The surface covered by the binder lay mainly across the β-strands of pyridoxamine 5'-phosphate oxidase from Actinomycetes. It combined hydrophobic side chains with threonines and was bordered by loops bearing prolines and charged residues.

Target sequence: MSIPVALSDLAATLERFGSGFLLTTAGERIKVVVVDPVVDGSTLRISDPGGGTRANLAANPVLTLTYAPLTPREHALIVDGTGRVEGSDVLVTPTGAVLHRPASHASGPVPEEGCGQDCRPVGPSNPA

Starting minibinder, 74 residues: QEFYFFFENDYFEELGKILIEVAGFSEEELEYLFENHSDLIEEFAKYLKARNPRKAAKAITEFISALQEYKAKQ

Structure prediction before any mutation:
């Protein structure tokens, strides 16, 4: 389930979370990178999220930040916004935010049968 | 940190990085996710391929929540 977060409450809400996942896309390229955004007024500043992320945002400014709950059974935070590359950094203008509680938290015990009839989760490991 | 490369979908390398480096999960905990929540992995891959980062991020948060529940029971 999702509970809207007013953007004016976003800074205080972010204090309840740790690092975030920044998702960006351009063409066939998707990047998911770990970031620690710093609130600066109505924007978020992300220091040097990497060249692939910056290239994605230069081509497509749409992004999403997601934060895992620090405590089990609490809500995750999902922030939508747009990004602008500034030197090595990215400035995020949030456009919406929700607190999201995954359905697996609703029932208490671990999820039911995780490996159904068609269980193909992972192929061989390929550590580089 | 070691990152595992999944044979059918290059996007899982980035997911592995997130789970190990950000959330502090072990290889055993990743194995639990893949054995018990393959539907969430398929959703993540589906939405990454469809260039829908919001829904991909939602699938990641469900992965992380499932792992946190497992970890809390250890």
């Amino acid at each position: 389930m999702s509970i809207p977060v007013a953007l004016s409450d976003l800074a205080a809400t972010l204090e309840r979370f740790g690092s975030g996942f920044l998702l960006t896309t351009a063409g066939e390229r998707i990047k998911v990178v770990v970031v620690d955004p710093v609130v600066d007024g109505s924007t978020l500043r992300i220091s040097d999220p990497g060249g692939g992320t910056r290239a994605n945002l230069a081509a497509n400014p749409v992004l999403t930040l997601t934060y895992a709950p620090l405590t089990p059974r609490e809500h995750a935070l999902i922030v939508d916004g747009t990004g602008r590359v500034e030197g090595s950094d990215v400035l995020v203008t949030p456009t919406g935010a929700v607190l999201h509680r995954p359905a697996s938290h609703a029932s208490g015990p671990v999820p039911e049968e995780g490996c159904g009839q068609d269980c193909r989760p992972v192929g061989p490991s390929n550590p580089a | 940190q070691e990152f595992y490369f999944f044979f059918e979908n290059d996007y899982f390398e980035e997911l592995g990085k997130i789970l190990i480096e950000v959330a502090g999960f072990s290889e055993e905990e990743l194995e639990y996710l893949f054995e018990n929540h393959s539907d969430l992995i398929e959703e993540f891959a589906k939405y990454l391929k469809a260039r829908n980062p919001r829904k991909a991020a939602k699938a990641i948060t469900e992965f992380i929540s499932a792992l946190q529940e497992y970890k809390a029971k250890q």

All structures and binding changes described here were computational predictions, and none was observed experimentally. Each mutant was made from, and compared with, the best design up to that point, termed the reference. Substituted residues always belong to the binder.

## Mutant 1

This mutant had proline in place of Tyr11 in helix 1 and phenylalanine in place of Ile60 in helix 4. The starting design could not be placed reliably on the target, so its contacts were unknown. Under these substitutions, predicted affinity moved downward. The mutant's placement was also uncertain, although proline may have disturbed the helix.

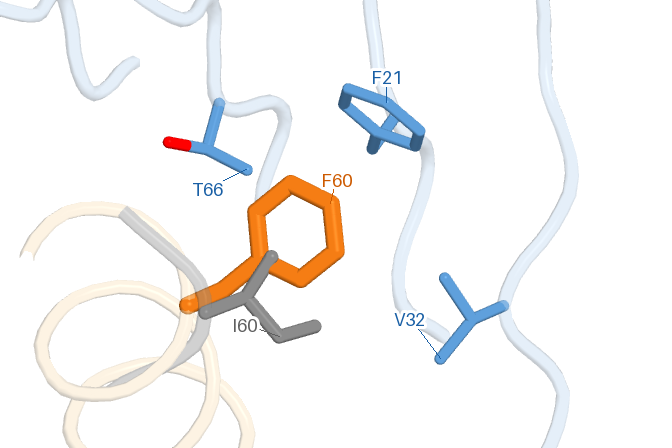
Phenylalanine (orange) in place of Ile60 (gray), with target Phe21, Val32 and Thr66 (blue). The close-ups each come from a single predicted structure, whose polar contacts are dashed; only those that persist from model to model count as bonds in the text.

## Mutant 2

Histidine was introduced in place of Ile18 in helix 1, and lysine in place of Ala57 in helix 4. Were the binder to take on both, the expected result would be a loss of binding. No contacts could be assigned, but polar groups at two hydrophobic positions might have impaired packing.

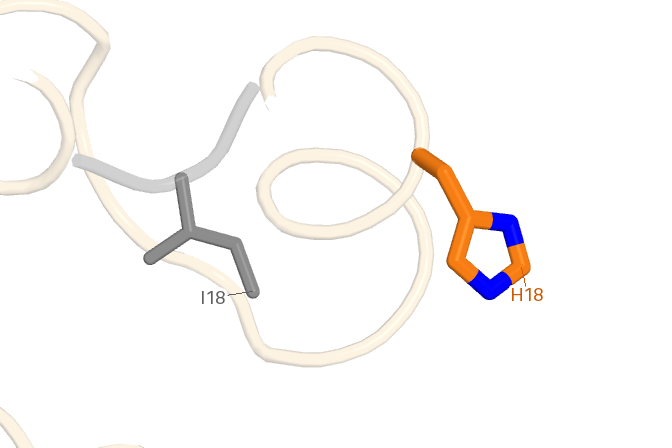
Histidine in place of Ile18, with the binders superposed and no target residue near enough to draw.

## Mutant 3

Serine stood in place of Phe3 in the binder's strand, and aspartate in place of Lys58 in helix 4. Binding was predicted to be weakened relative to the reference. Without a dependable pose, neither the lost aromatic ring nor the reversed charge could be tied to a contact.

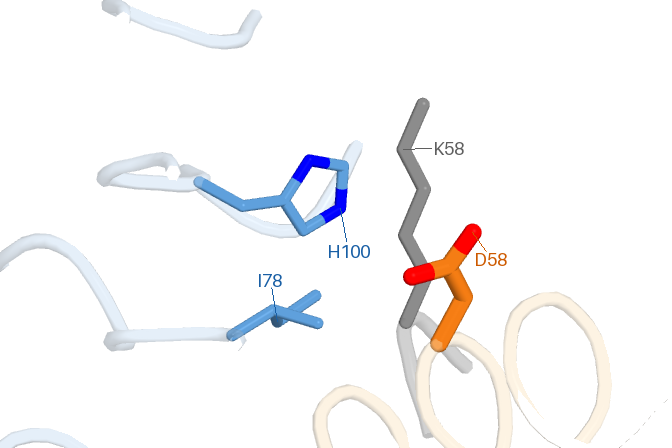
Aspartate in place of Lys58, with target Ile78 and His100.

## Mutant 4

This mutant carried glutamine in place of Arg51, in the loop before helix 4, and histidine in place of Gln68 within that helix. Owing to the pair, the modelled complex weakened. Its geometry remained too uncertain to suggest why.

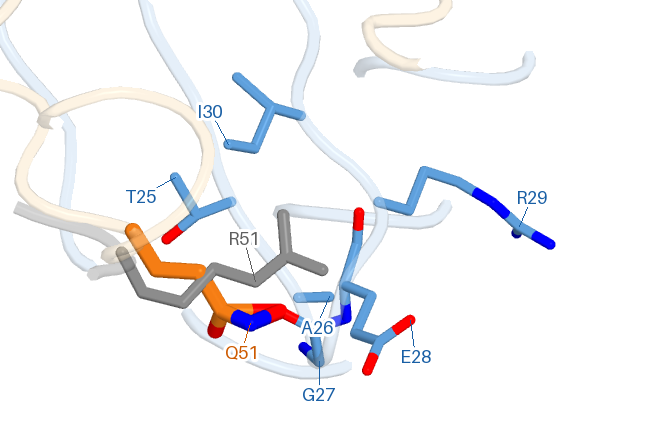
Glutamine in place of Arg51, with target residues Thr25 to Ile30.

## Mutant 5

Isoleucine was put in place of Leu48 in helix 3, and alanine in place of Glu69 in helix 4. The target was predicted to find this binder an essentially unchanged partner. No binding mode was resolved, and the starting design remained the reference.

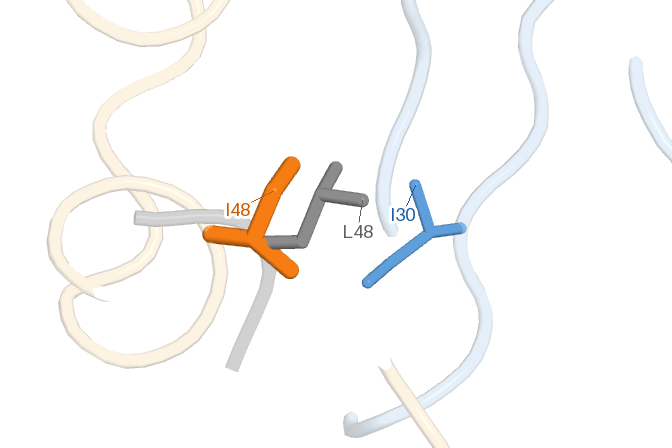
Isoleucine in place of Leu48, with target Ile30.

## Mutant 6

Helix 4 received valine in place of Pro53 and glutamine in place of Thr61, neither of which had assignable contacts. Under these substitutions, predicted affinity moved sharply upward, and the mutant became the reference.

The binder now adopted a defined pose. Val53 nestled among target Leu23, Thr24, Thr25, Ile30, Leu63 and Thr64, while Gln61 hydrogen-bonded to target Thr66 and lay against Ala68 and Ala76. Valine's compact nonpolar side chain plausibly suited the first patch, and glutamine could reach farther than threonine toward a polar partner. Removing proline may also have altered the start of the helix. The two contributions could not be separated.

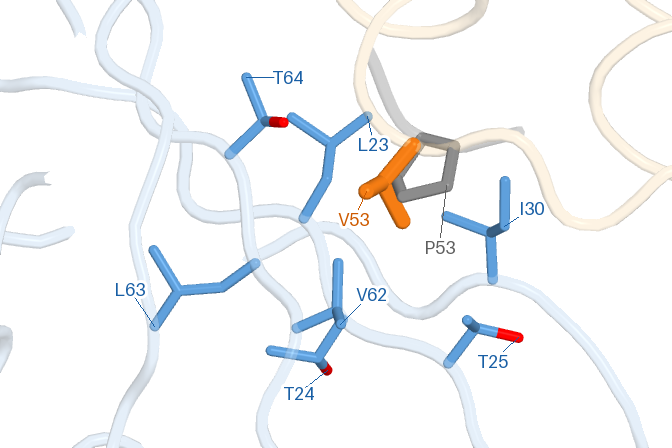
Valine in place of Pro53, with target residues including Leu23, Thr25, Ile30 and Thr64.

## Mutant 7

This mutant had leucine in place of Arg51 and serine in place of Lys73. Arg51 had touched target Thr25 and Gly27 and hydrogen-bonded to the Gly27 backbone, whereas Lys73, late in helix 4, had no persistent partner. Were the binder to adopt both, the predicted result would be improved binding, and both were carried forward.

Leu51 rested against target Gly27 and Arg29, Ser73 stayed unengaged, and binder Glu69 gained a contact with target His105. Nonpolar packing against the target loop may have outweighed the lost hydrogen bond, although an indirect effect of Ser73 was not excluded.

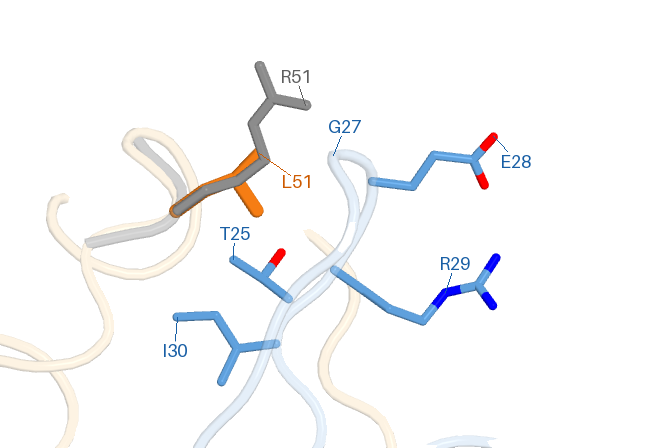
Leucine in place of Arg51, with target residues including Thr25, Gly27 and Arg29.

## Mutant 8

Serine was introduced in place of Leu51, and asparagine in place of Gln61. The leucine had contacted target Gly27 and Arg29, and the glutamine target Thr66, Ala68 and Ala76. Computed binding was greatly weakened relative to the reference.

Neither new residue held a lasting contact. The binder shifted, separating its Arg54 from target Ile78 and its Ala57 from target Thr64. Both replacements were smaller and may have fallen short of their partners.

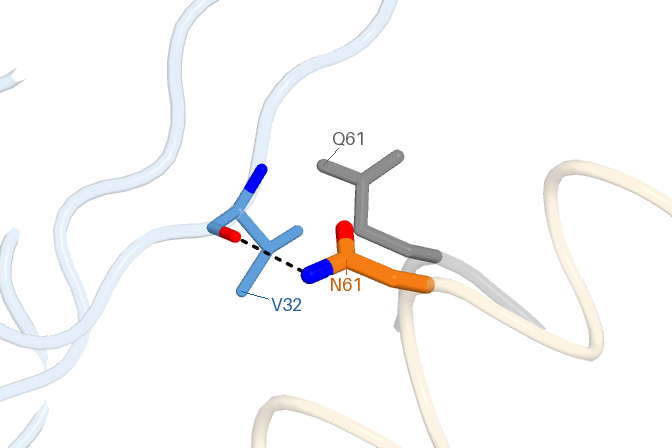
Asparagine in place of Gln61, with the binders superposed and target Val32 shown.

## Mutant 9

Phenylalanine stood in place of Leu51, and glutamine in place of Glu62 in helix 4. Leu51 had lain against the target's Gly27 loop, while Glu62 had touched target Pro102 and hydrogen-bonded to the Ala103 backbone. Owing to these substitutions, the modelled complex weakened markedly.

Both positions disengaged as the binder moved, and binder Arg54, Ala57 and Gln61 lost their packing against target Ile78, Thr64 and Ala68, respectively. The ring may have fitted the loop poorly, or the neutral amide may have been a weaker hydrogen-bond acceptor than the carboxylate.

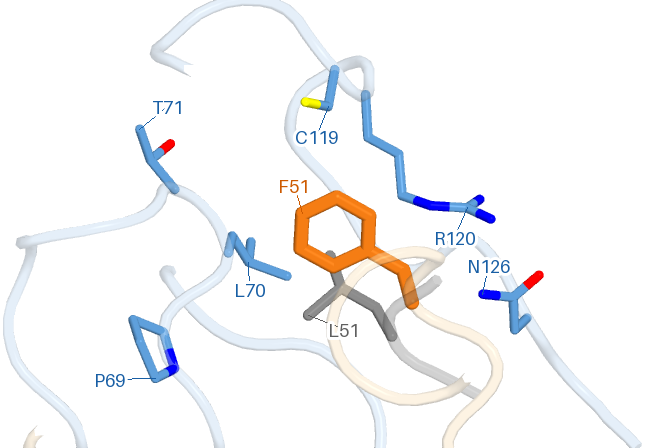
Phenylalanine in place of Leu51, with the binders superposed and target residues including Pro69, Leu70 and Arg120.

## Mutant 10

This mutant carried lysine in place of Leu51, beside target Gly27 and Arg29, and histidine in place of Gln61, the hydrogen-bond partner of target Thr66. The target was predicted to find it a much looser partner.

Lys51 touched target Thr25 and Gly27, and His61 kept the glutamine's contacts while adding target Ile78. The pose changed, bringing binder Tyr11 to target Ile30 and binder Ile18 to target Val33, but drawing binder Val53 away from Ile30. The contacts did not readily explain so large a loss, though poorer seating of Val53 may have contributed.

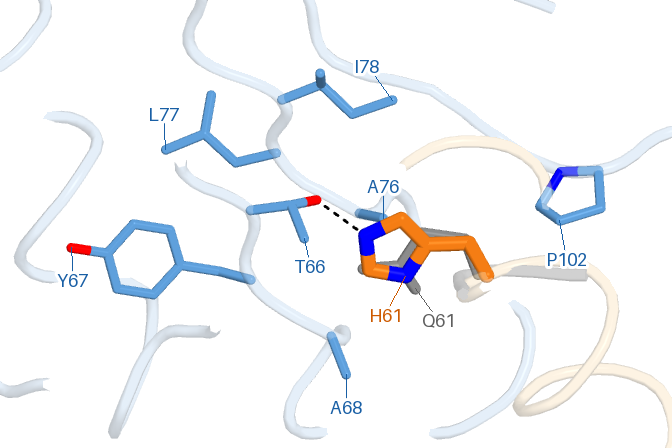
Histidine in place of Gln61, with the binders superposed and target residues including Thr66, Ala68, Ala76 and Ile78.

## Mutant 11

Arginine was put in place of Leu48, which had packed against target Ile30, and aspartate in place of Glu69, which had contacted target His105. Under these substitutions, predicted affinity fell steeply.

Arg48 only grazed Ile30, while Asp69 formed a salt bridge with target Arg73 and a hydrogen bond to His105. Binder Arg54 lost target Ile78, and binder Gln61 lost target Ala68. Placing a charge at a hydrophobic contact seemed the likelier cause.

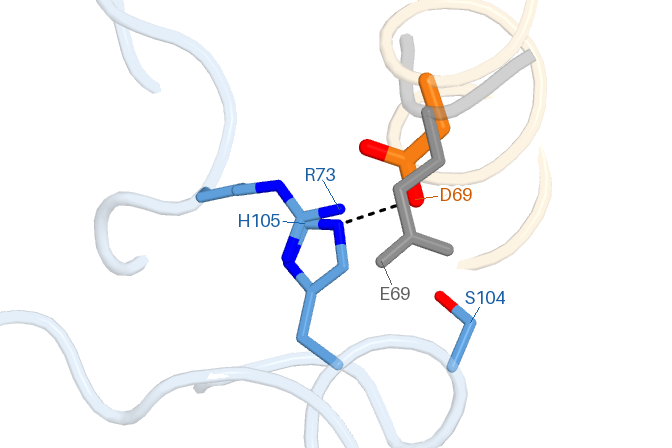
Aspartate in place of Glu69, with target Arg73, Ser104 and His105.

## Mutant 12

This mutant had lysine in place of Leu51 and aspartate in place of Glu62. The leucine had engaged target Gly27 and Arg29, and the glutamate target Pro102 and Ala103. Were the binder to take on this pair, a loss of binding would be expected.

Lys51 lay against target Gly27 and Glu28, and binder Gln61 gained packing with target Thr66. Asp62 kept Pro102 but lacked the hydrogen bond to the Ala103 backbone, probably because it was shorter. Either substitution could have been responsible.

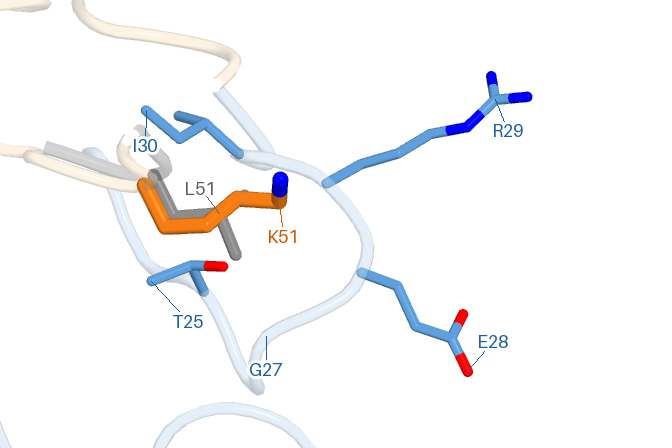
Lysine in place of Leu51, with target residues including Gly27, Glu28 and Arg29.

## Mutant 13

Threonine stood in place of Leu40, a helix 3 residue without a regular target partner, and arginine in place of Gln61, which had contacted target Thr66, Ala68 and Ala76. Predicted binding was severely weakened relative to the reference.

The binder could no longer be positioned with confidence. Arginine may have been too long and too charged for the glutamine's site, or Thr40 may have loosened the binder's own fold.

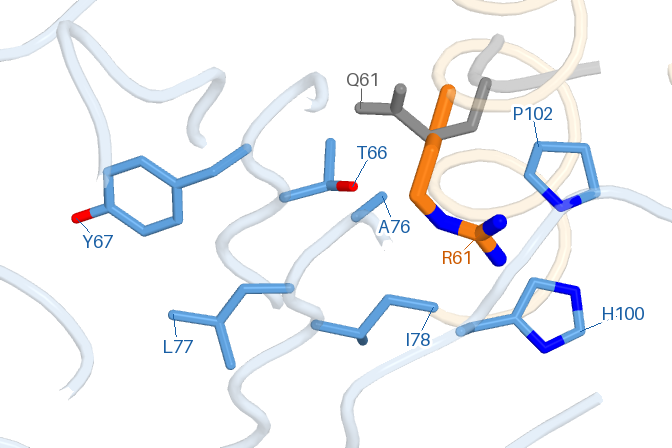
Arginine in place of Gln61, with target residues including Thr66, Ala76 and Ile78.

## Mutant 14

Arginine was introduced in place of Tyr4 in the strand, and threonine in place of Val22 in helix 1. Tyr4 had brushed target Ile30 and Lys31, and Val22 had packed against target Phe21 and Val34. Owing to the two substitutions, the computed complex weakened.

The binder shifted, and its Glu62 gained packing with target Ala103. Arg4 found no stable partner, and Thr22 kept Val34 but lost Phe21. Since threonine resembles valine in shape, its hydroxyl may have been what ill suited this hydrophobic patch, though loss of the tyrosine could also have mattered.

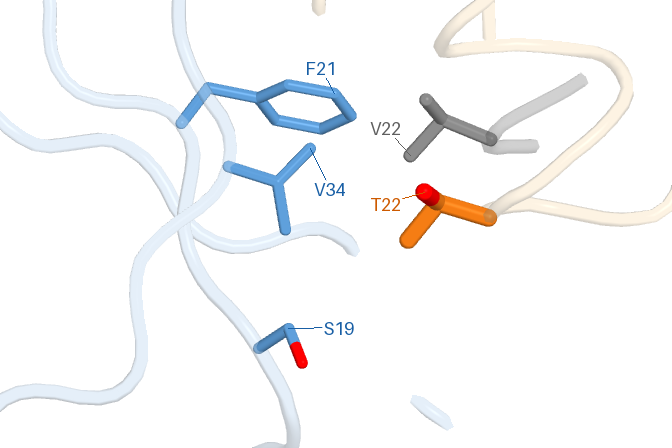
Threonine in place of Val22, with target Ser19, Phe21 and Val34.

## Mutant 15

This mutant carried phenylalanine in place of Leu51, next to target Gly27 and Arg29, and arginine in place of Lys58, which had lain along target Ile78 and His100. The target was expected to find it a far looser partner.

No reliable pose emerged to explain the result. Both mutants containing Phe51 fared very poorly, which cast suspicion on the ring without isolating it.

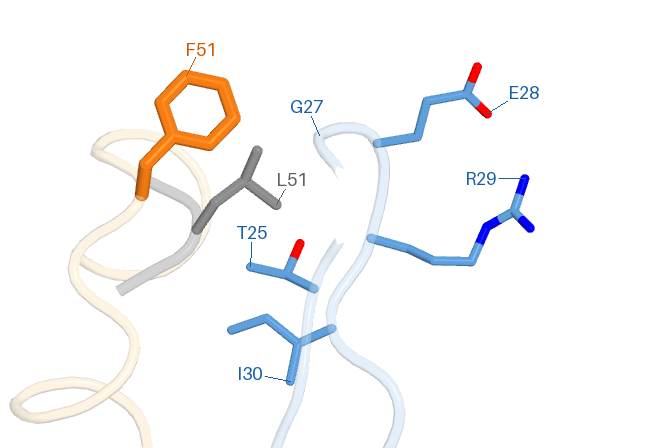
Phenylalanine in place of Leu51, overlaid on the reference pose, with target residues including Gly27 and Arg29.

## Mutant 16

Tyrosine was put in place of Phe12, a helix 1 residue with no sustained target contact, and aspartate in place of Glu69, which had touched target His105. Under these substitutions, predicted affinity moved upward, and both were retained.

Tyr12 remained unengaged, while Asp69 formed a salt bridge with target Arg73. The shorter acid may have positioned its charge better, although Tyr12 could have acted through the binder's fold. The same bridge had appeared in mutant 11, adding to the suspicion that Arg48 caused that loss.

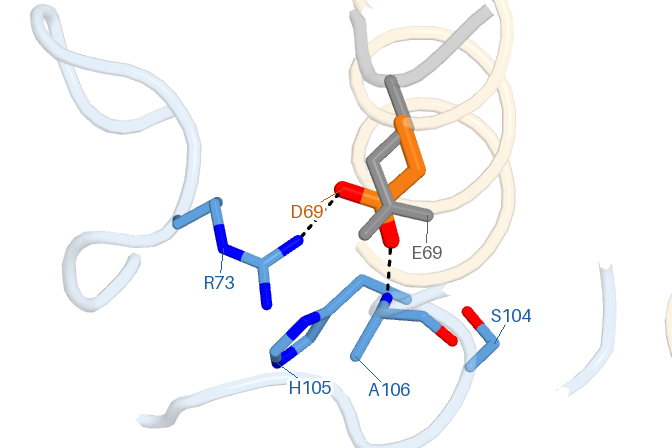
Aspartate in place of Glu69, with target Arg73, Ser104, His105 and Ala106.

## Resulting design and interface preferences

Mutant 16 was the best design overall and was predicted to bind far better than the starting design. It differed from that design in carrying Tyr12, Leu51, Val53, Gln61, Asp69 and Ser73.

Final sequence: QEFYFFFENDYYEELGKILIEVAGFSEEELEYLFENHSDLIEEFAKYLKALNVRKAAKAIQEFISALQDYKASQ

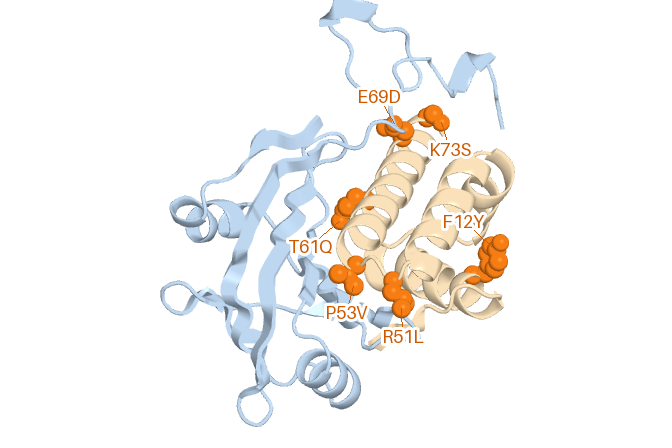
The final complex, with the target in pale blue, the binder in pale orange and the substituted side chains as orange spheres.

In the confidently modelled final interface, binder Gln1, Phe3 and Phe5 made backbone hydrogen bonds with target Val34, Val32 and Ile30, pairing strand with strand. Binder Ile18 and Val22 covered target Phe21 and nearby valines. Along helix 4, Arg54 formed a salt bridge with target Asp80, Ala57 sat against target Leu23, Thr64 and Thr66, and Lys58 lay on target Ile78 and His100.

Because substitutions came in pairs, preferences at single positions remained inferences. The predictions favored a compact hydrophobic residue at binder position 53, facing target Leu23 and Ile30, together with glutamine at 61 to reach target Thr66. They also favored leucine at 48 and 51, valine at 22, glutamate at 62 for the target Ala103 backbone, and aspartate at 69 for target Arg73. They disfavored designs that put polar or charged groups at the hydrophobic contacts, placed an aromatic ring at 51, shortened or neutralized Glu62, or exchanged Gln61 for a shorter or bulkier residue.